# Reading a nanobody interface: worked questions on a carbamoyl-phosphate synthase domain

The target is the N-terminal domain of a carbamoyl-phosphate synthase small subunit from Actinomycetaceae. The binder is a nanobody, a single antibody domain that contacts its target mainly through three loops, CDR1 to CDR3.

Target sequence: MSIAVLVTSDGHVFSGRAFGAIGEVVAPAVIDASVADYPRVLASADNGGKIVLFASPHIGNVGIPAPFEPKAVGVVVREVSKVASNWQSKAELEPSLRAAGVVGIEGIDTRALVKLLVKSPDLRVGIFSGTVIDSHDLEEGARIPRDLVNCLQSRVKGAN

Starting nanobody sequence: EVKLVESGGGLVQPGGSLRLSCAASGSISSFYMIGWYRQTPGKQRDLVADIDSDGSIDYGDSVKGRFTISRDNTKNTVYLQMNSLKPEDTAVYYCYGLDVTSKVYWGQGTQVTVSS

Folding the sequences together gives this model.
């Protein structure tokens, strides 16, 4: 299981599990509050170059279209319930996102992140997983060291 | 398009109570999240309270235990009961909502003044 970290440009930090592709992405975030078709939302031109935050407690329960060409560069999903339909939908979506290179994170407090974005819609967000995180030997649920947070925040603020 | 209209603000003495209402022009059952922020001059808006579509409620730390949010879907109205009011609660109170299509709505605001 891989740890991922989400950092906002104003310094808020969320720790979770990598979802989809392993990597690093910095982009504007947009909220999707629907209980709908996650692949369609990720493939929408309106979400091009953005990180999509899915606020619903359930991952959408639809199949992957062919062809699937996500325009979003990143994805945030709420912590997944153990309901069988949600598990099946996650199992179909994640490999497609990994193949498409969409960097993601799951298992964070998406309600808190939604509130930040409502208050500050221009907030930039970075999702970080892989070597930059793994080199710190973090455990799930552990506090993220302040110097790492400062480093990641600086990268989020400096990215264009 | 949904409009949010606040009412119930006013002048009240410390220790007093007020009840704010936020009337929506459409169904509030379509909102993922609806609630209240407040703003004092020169500062950013702060969360007061909100309630999401599954009934989960969050309160700002400074109002926890004194304020209660509730909703009435048949009247398309969200209420904020404000008890044990303090001068620090003086602000413009804004109703806000995030609907299922990801649109954010803000009301025009209602002034609450707590003064001895």
């Amino acid at each position: 299981m891989s740890i991922a970290v989400l950092v906002t440009s104003d310094g808020h930090v969320f720790s979770g599990r990598a979802f989809g592709a392993i990597g690093e992405v910095v982009a504007p975030a947009v909220i999707d509050a629907s209980v709908a078709d996650y692949p369609r939302v990720l493939a929408s031109a309106d979400n091009g170059g953005k990180i999509v935050l899915f606020a619903s407690p359930h991952i959408g329960n639809v199949g992957i279209p062919a062809p699937f060409e996500p325009k979003a560069v990143g994805v945030v999903v709420r912590e997944v319930s153990k309901v069988a339909s949600n598990w099946q939908s996650k199992a179909e979506l994640e490999p497609s996102l990994r193949a498409a290179g969409v960097v993601g994170i799951e298992g964070i407090d998406t309600r808190a992140l939604v509130k930040l974005l409502v208050k500050s819609p221009d907030l930039r967000v970075g999702i970080f997983s892989g070597t930059v995180i793994d080199s710190h030997d973090l455990e799930e649920g552990a506090r993220i060291p302040r110097d790492l947070v400062n480093c990641l925040q600086s990268r989020v603020k400096g990215a264009n | 398009e949904v409009k949010l209209v606040e009412s119930g603000g006013g002048l009240v003495q410390p220790g007093g109570s007020l009840r704010l209402s936020c009337a929506a022009s459409g169904s509030i059952s379509s909102f993922y999240m609806i609630g209240w922020y407040r703003q004092t001059p020169g500062k950013q808006r702060d969360l007061v309270a909100d309630i999401d579509s599954d009934g989960s409620i969050d309160y700002g730390d400074s109002v926890k235990g004194r304020f209660t949010i509730s909703r009435d879907n048949t009247k398309n109205t969200v209420y904020l009961q404000m008890n044990s009011l303090k001068p620090e609660d003086t602000a413009v109170y804004y109703c806000y909502g995030l609907d299922v299509t990801s649109k954010v709505y803000w009301g025009q605001g209602t002034q609450v003044t707590v003064s001895s």

Residues are counted straight along each chain, not by an antibody numbering scheme.

## The site

The target offers two kinds of surface. One is a helix carrying positive charges (R111, K115, K119) and a greasy residue, V118. The other is a strand end and nearby loops, with I31, A33, S34 and A55.

In the starting model, the nanobody's CDR2 aspartates D50, D52 and D58 face the helix charges. Its CDR3 residues L98 and S102 sit at I31 and A33, while Y96 lies against V118. In CDR1, Y32 meets A33 and A55.

Structures and binding changes alike are computed by models, not measured, so whether any of these designs really binds is unknown. Each mutant below starts from the best design so far.

## CDR3 tip and CDR2 edge

D99 and V100 are neighbors in CDR3. What does D99→S/V100→K do?

Prediction: the modelled interaction gets stronger, and both mutations are carried forward. The contacts don't explain why. S99 meets the target's A33 as lightly as D99 did. V100 shares a backbone-to-backbone H-bond with S34, which is missing in the mutant, where K100 only grazes A33 and S34. M33 also loses its contact with K115. The pair is tested together, so neither mutation can take the credit.

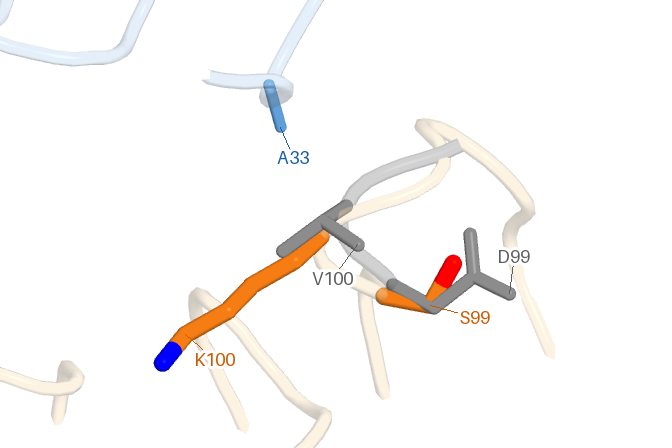
Close-up of V100→K with D99→S, old side chains in gray, new ones in orange and the target's A33 in blue. Each close-up shows one of several predicted models, with close polar atoms joined by dashes; the discussion ignores those that don't recur across predictions.

S56 is in CDR2 and S99 in CDR3. What follows from S56→G/S99→Y?

Prediction: the modelled interaction gets weaker, so the best design so far keeps both serines. Neither position changes its own contacts much: residue 56 still lightly meets R111, and residue 99 still lightly meets A33. The differences lie elsewhere. M33 regains K115, and D54 forms a salt bridge with R78, a target loop residue. Against that, Y32 loses its H-bond to the backbone of A55, and Y37 loses its contact with K119. Perhaps the losses outweigh the gains, but the model doesn't divide the blame.

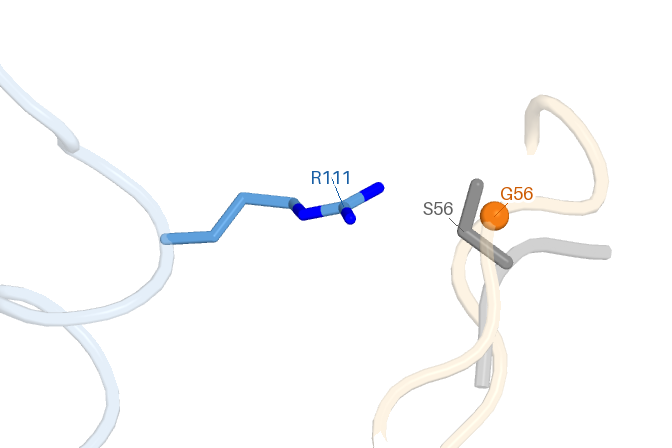
Close-up of S56→G, with the target's R111 drawn.

## CDR3 against the strand and loop

L98 and S102 both belong to CDR3. How does L98→H/S102→L fare?

Prediction: a much weaker modelled interaction, and the mutant is dropped. The model doesn't settle on a way for it to bind, so there are no new contacts to read. What is at stake is clear: L98 rests against I31 and A33, and the side chain of S102 H-bonds to the backbone of A33. Histidine is more polar than leucine, which may suit that greasy contact poorly, though S102→L could be equally to blame.

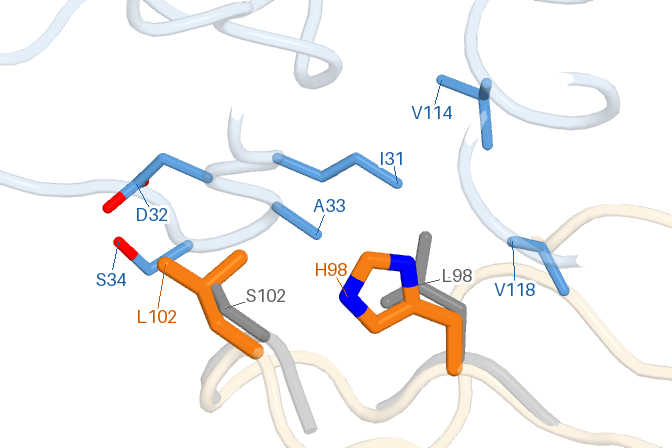
Close-up of S102→L with L98→H, laid onto the earlier design's pose, with the target's I31, D32, A33, S34, V114 and V118 drawn.

What if L98 becomes proline while D52, in CDR2, becomes glycine (D52→G/L98→P)?

Prediction: again the modelled interaction gets much weaker, and neither mutation is kept. No reliable placement emerges. Before the change, D52 has a salt bridge with R111, and L98 covers I31 and A33. Glycine has no charge to offer R111, and proline is smaller than leucine, so either change could do harm. The two effects can't be separated here.

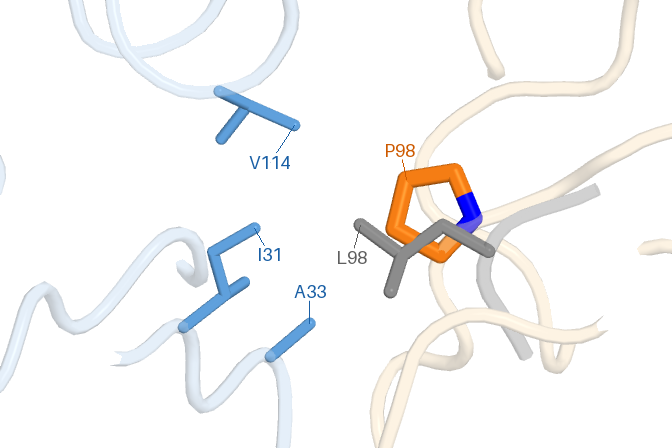
Close-up of L98→P, with the target's I31, A33 and V114 drawn.

## CDR2 facing the helix

I57 and D58 sit side by side in CDR2. What does I57→T/D58→F do?

Prediction: the modelled interaction becomes much weaker, and the best design so far is unchanged. D58 forms salt bridges with both R111 and K115. F58 still lies against K115 but has no charge to offer either residue, which is a likely reason for the drop. T57 meets R111 as lightly as I57 did. Two gains, M33 against R111 and a D50 salt bridge with R111, don't make up the difference.

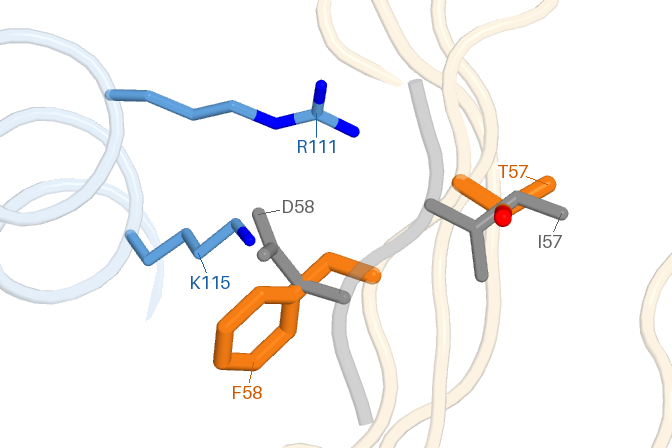
Close-up of D58→F with I57→T, with the target's R111 and K115 drawn.

D58→E keeps the negative charge in CDR2. What happens when it is joined by S102→D in CDR3?

Prediction: much weaker, in the model's view, and both mutations are left behind. The predicted complex is too uncertain to show what replaces D58's salt bridges or S102's H-bond to the backbone of A33. Both new side chains are larger than the old ones, so a poorer fit is possible. The pair doesn't reveal whether glutamate alone would be tolerated.

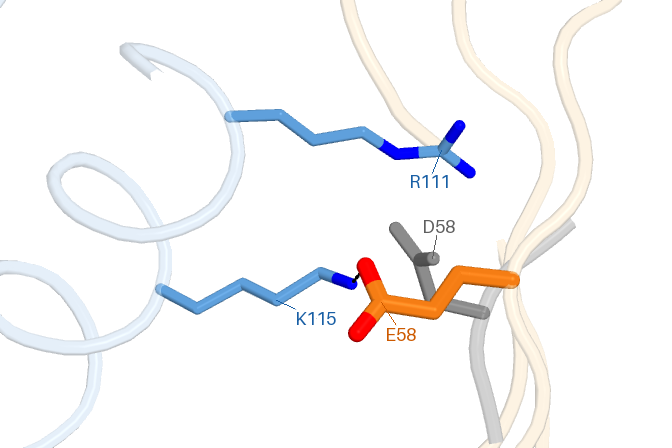
Close-up of D58→E, with the target's R111 and K115 drawn.

## CDR3 between helix and strand

Y96 and L98 are both in CDR3. What is the effect of Y96→V/L98→F?

Prediction: the modelled interaction weakens greatly, and the mutant is not adopted. Before the change, Y96 lies against V118 on the helix, and L98 against I31 and A33. Valine is smaller than tyrosine and phenylalanine larger than leucine, so size may matter at one or both positions. With no dependable pose, that stays a guess.

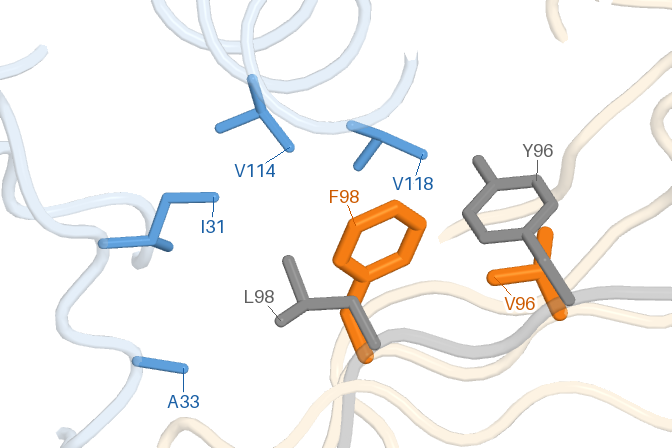
Close-up of L98→F with Y96→V, with the target's I31, A33, V114 and V118 drawn.

## CDR1 and CDR3 around A33

Y32 is in CDR1. What does removing its hydroxyl, Y32→F, do?

Prediction: the modelled interaction gets stronger, and F32 joins the best design so far. Y32 touches A33 and A55 and H-bonds to the backbone of A55. F32 gives up that H-bond, keeps both contacts and adds S56 of the target. This is a single mutation, so the gain belongs to it. The likely reading is that a purely greasy ring suits this spot better than one carrying a polar group.

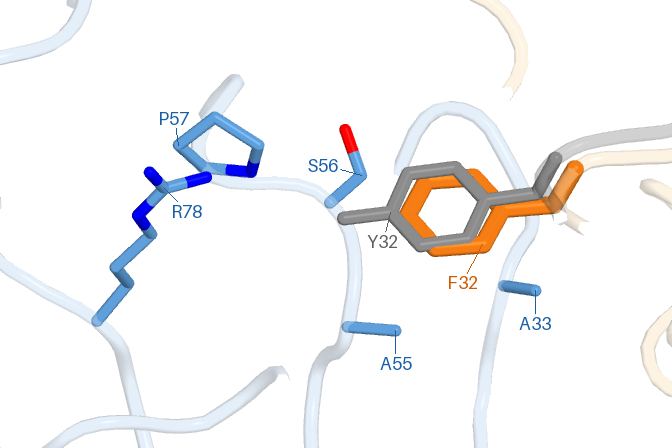
Close-up of Y32→F, with the target's A33, A55, S56, P57 and R78 drawn.

S102 in CDR3 is small and polar. What does S102→N, larger but still polar, do?

Prediction: the modelled interaction gets weaker, and serine stays. The contacts alone might suggest otherwise. N102 keeps the H-bond to the backbone of A33 and adds both an H-bond to D32 and contact with it. Elsewhere, Y37 loses its contact with V118. The extra bulk may cost more than the new H-bond returns.

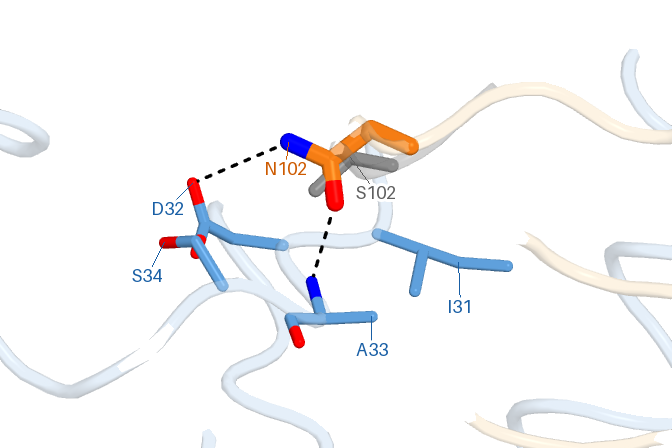
Close-up of S102→N, with the target's I31, D32, A33 and S34 drawn.

What if CDR1 takes a positive charge and CDR3 a slightly larger hydroxyl residue, F32→R/S102→T?

Prediction: a much weaker modelled interaction, so F32 and S102 both remain. The model finds no trustworthy arrangement. F32 has been lying against A33, A55 and S56, and a charged arginine is a poor chemical match for a greasy ring there. That probably contributes, but S102→T changes at the same time.

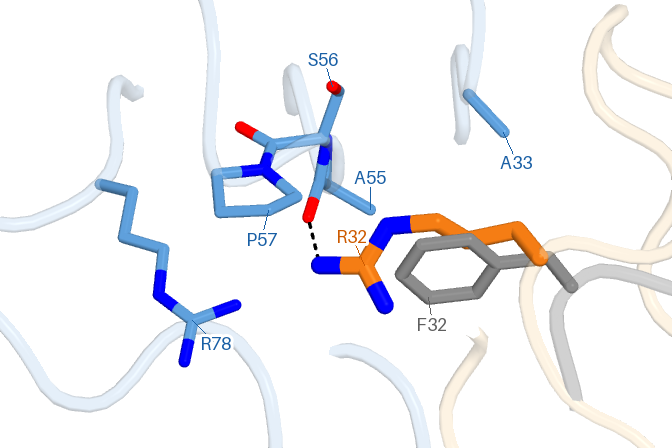
Close-up of F32→R, with the target's A33, A55, S56, P57 and R78 drawn.

## CDR2 and CDR3 at the rim

What does D52→S in CDR2 do together with K100→L in CDR3?

Prediction: the modelled interaction is about as strong as before, and neither mutation is adopted. D52 touches R111 and forms a salt bridge with it; S52 has only an H-bond to R111. K100 has a backbone-to-backbone H-bond with S34, while L100 merely grazes A33 and S34. Either these contacts count for little, or the two mutations offset each other.

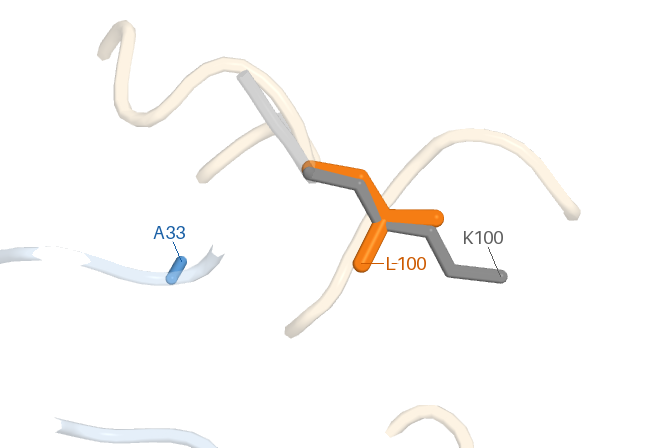
Close-up of K100→L, with the target's A33 drawn.

L98 and S102 can also change together as L98→S/S102→R. What is the result?

Prediction: the modelled interaction gets much weaker, and the pair is rejected. Its binding pose is left unresolved. Serine is smaller and more polar than leucine, a poor substitute against I31 and A33, while arginine is far larger than the serine it replaces. Either could plausibly do the harm.

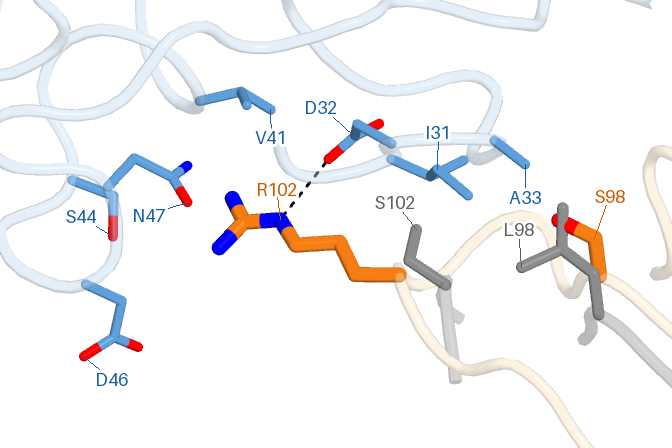
Close-up of S102→R with L98→S, with the target's I31, D32, A33, V41, S44, D46 and N47 drawn.

## CDR1 and CDR2 together

F32→Y restores the original CDR1 residue. What happens when D58→Y accompanies it in CDR2?

Prediction: much weaker again, and the best design so far stands. Y32 recovers its H-bond to the backbone of A55 and gains one to R78, but no longer touches S56. Y58 stays against K115 but loses the salt bridges with R111 and K115. The missing negative charge is a likely cause, though the return to tyrosine at 32 may add to it.

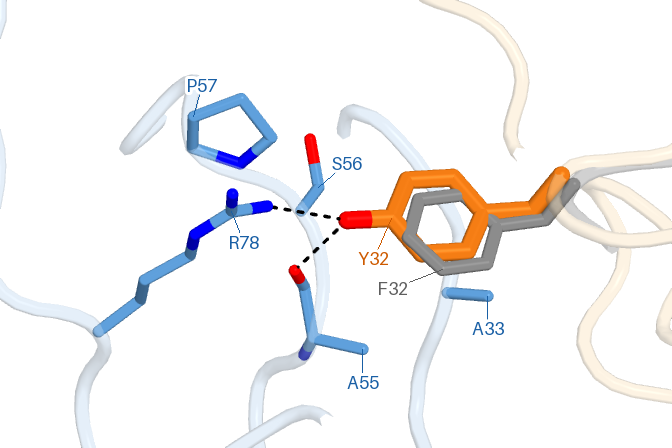
Close-up of F32→Y, with the target's A33, A55, S56, P57 and R78 drawn.

What does D58→Q, which swaps the acid for an uncharged amide, do on its own?

Prediction: the modelled interaction gets weaker, and aspartate is retained. Q58 lies against R111 but has no salt bridge with R111 or K115. D50 loses its salt bridge with K115 as well. Here the loss can be pinned on position 58, and the missing charge is the simplest explanation.

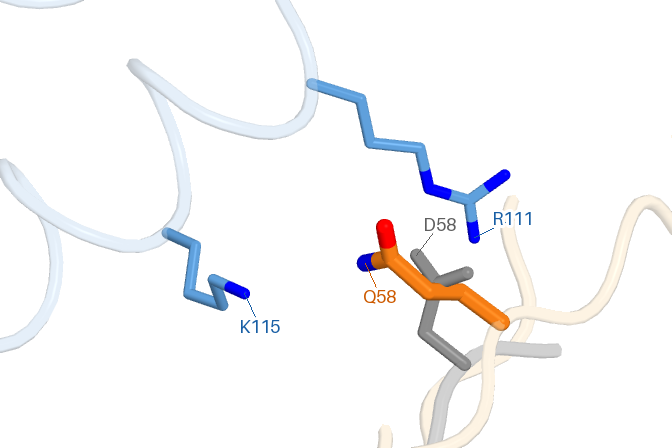
Close-up of D58→Q, with the target's R111 and K115 drawn.

How does the design respond to two tryptophans, D50→W in CDR2 and S102→W in CDR3?

Prediction: the modelled interaction gets much weaker, and both are discarded. No clear pose comes out. D50 has a salt bridge with K115 that tryptophan can't form, and W102 is far bulkier than serine. Both changes look unfavorable, but their shares are unknown.

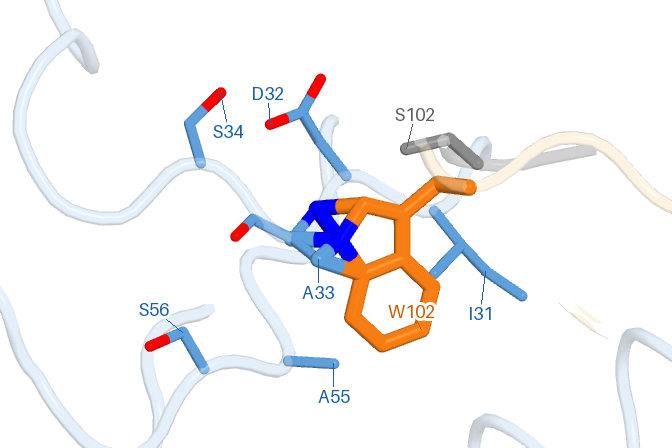
Close-up of S102→W, with the target's I31, D32, A33, S34, A55 and S56 drawn.

## CDR2 between two arginines

D52 and S56 are both in CDR2. What does D52→E/S56→I do?

Prediction: the modelled interaction gets stronger, and both mutations are carried forward. E52 forms a salt bridge with R78 in place of D52's with R111. I56 now lies against R111, which S56 only grazed. K100 loses its backbone H-bond with S34. A longer acid and a larger greasy side chain may together make fuller use of the two arginines, but the test doesn't say which matters more.

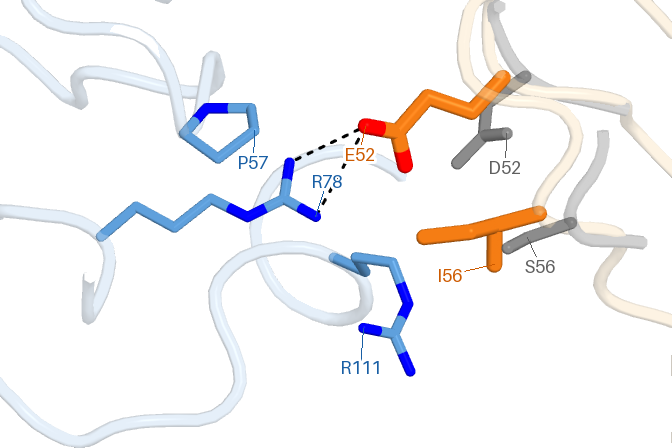
Close-up of D52→E with S56→I, with the target's P57, R78 and R111 drawn.

## CDR3 at the backbone of A33

What if S102 alone becomes a large aromatic residue, S102→Y?

Prediction: the modelled interaction gets much weaker, and S102 stays. The model can't place the mutant with any assurance, so the fate of the H-bond to A33 is unknown. With no partner mutation, the drop belongs to this change. Tyrosine's size is the likeliest problem, since it too has a hydroxyl.

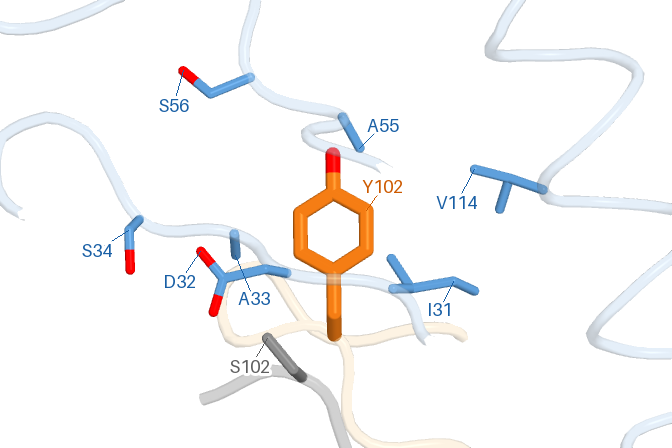
Close-up of S102→Y, with the target's I31, D32, A33, S34, A55, S56 and V114 drawn.

## The whole interface

The best design overall carries Y32→F, D52→E, S56→I, D99→S and V100→K. Its modelled interaction is much stronger than the starting design's, though confidence in the predicted interface is only moderate.

Final nanobody sequence: EVKLVESGGGLVQPGGSLRLSCAASGSISSFFMIGWYRQTPGKQRDLVADIESDGIIDYGDSVKGRFTISRDNTKNTVYLQMNSLKPEDTAVYYCYGLSKTSKVYWGQGTQVTVSS

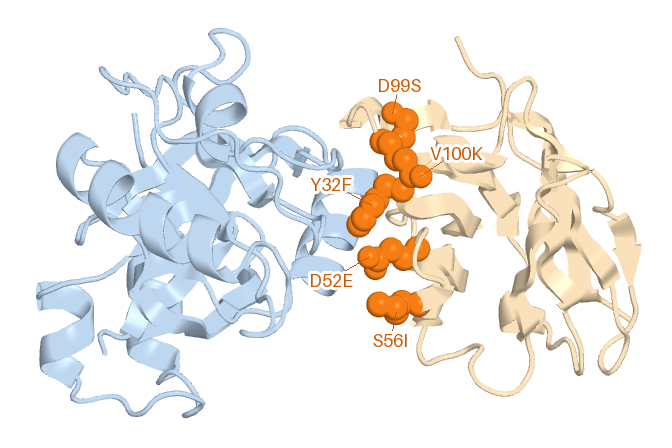
The whole final complex, target in pale blue and binder in pale orange, with the side chains that differ from the start shown as orange spheres.

## What this target wants from a binder

Facing the helix, the predictions favor negative charge. D58 pairs with R111 and K115, and losing its charge weakens the modelled interaction even when glutamine is the only change. D50 pairs with K115; its one replacement, tryptophan, does much worse alongside another mutation. Glutamate at 58 also does much worse in company, so aspartate's shorter side chain may matter as well as its charge.

At 52 and 56, glutamate toward R78 and isoleucine against R111 are favored as a pair. Position 52 may be more forgiving, since serine there, together with K100→L, costs nothing overall.

Around A33, the predictions favor a greasy ring at 32, with phenylalanine better than tyrosine. They also favor keeping leucine at 98, against I31 and A33: histidine, proline, phenylalanine and serine all do much worse, though always with a partner mutation. Y96, against V118, is best left alone on similarly shared evidence.

Position 102 favors a small side chain that can H-bond to the backbone of A33. Asparagine and tyrosine each weaken the modelled interaction on their own, and every other replacement, all larger than serine, does much worse in company. Avoid bulk there.

At 99 and 100, serine and lysine are favored together, for reasons the contacts don't show. Lysine itself may not be essential, given the K100→L result.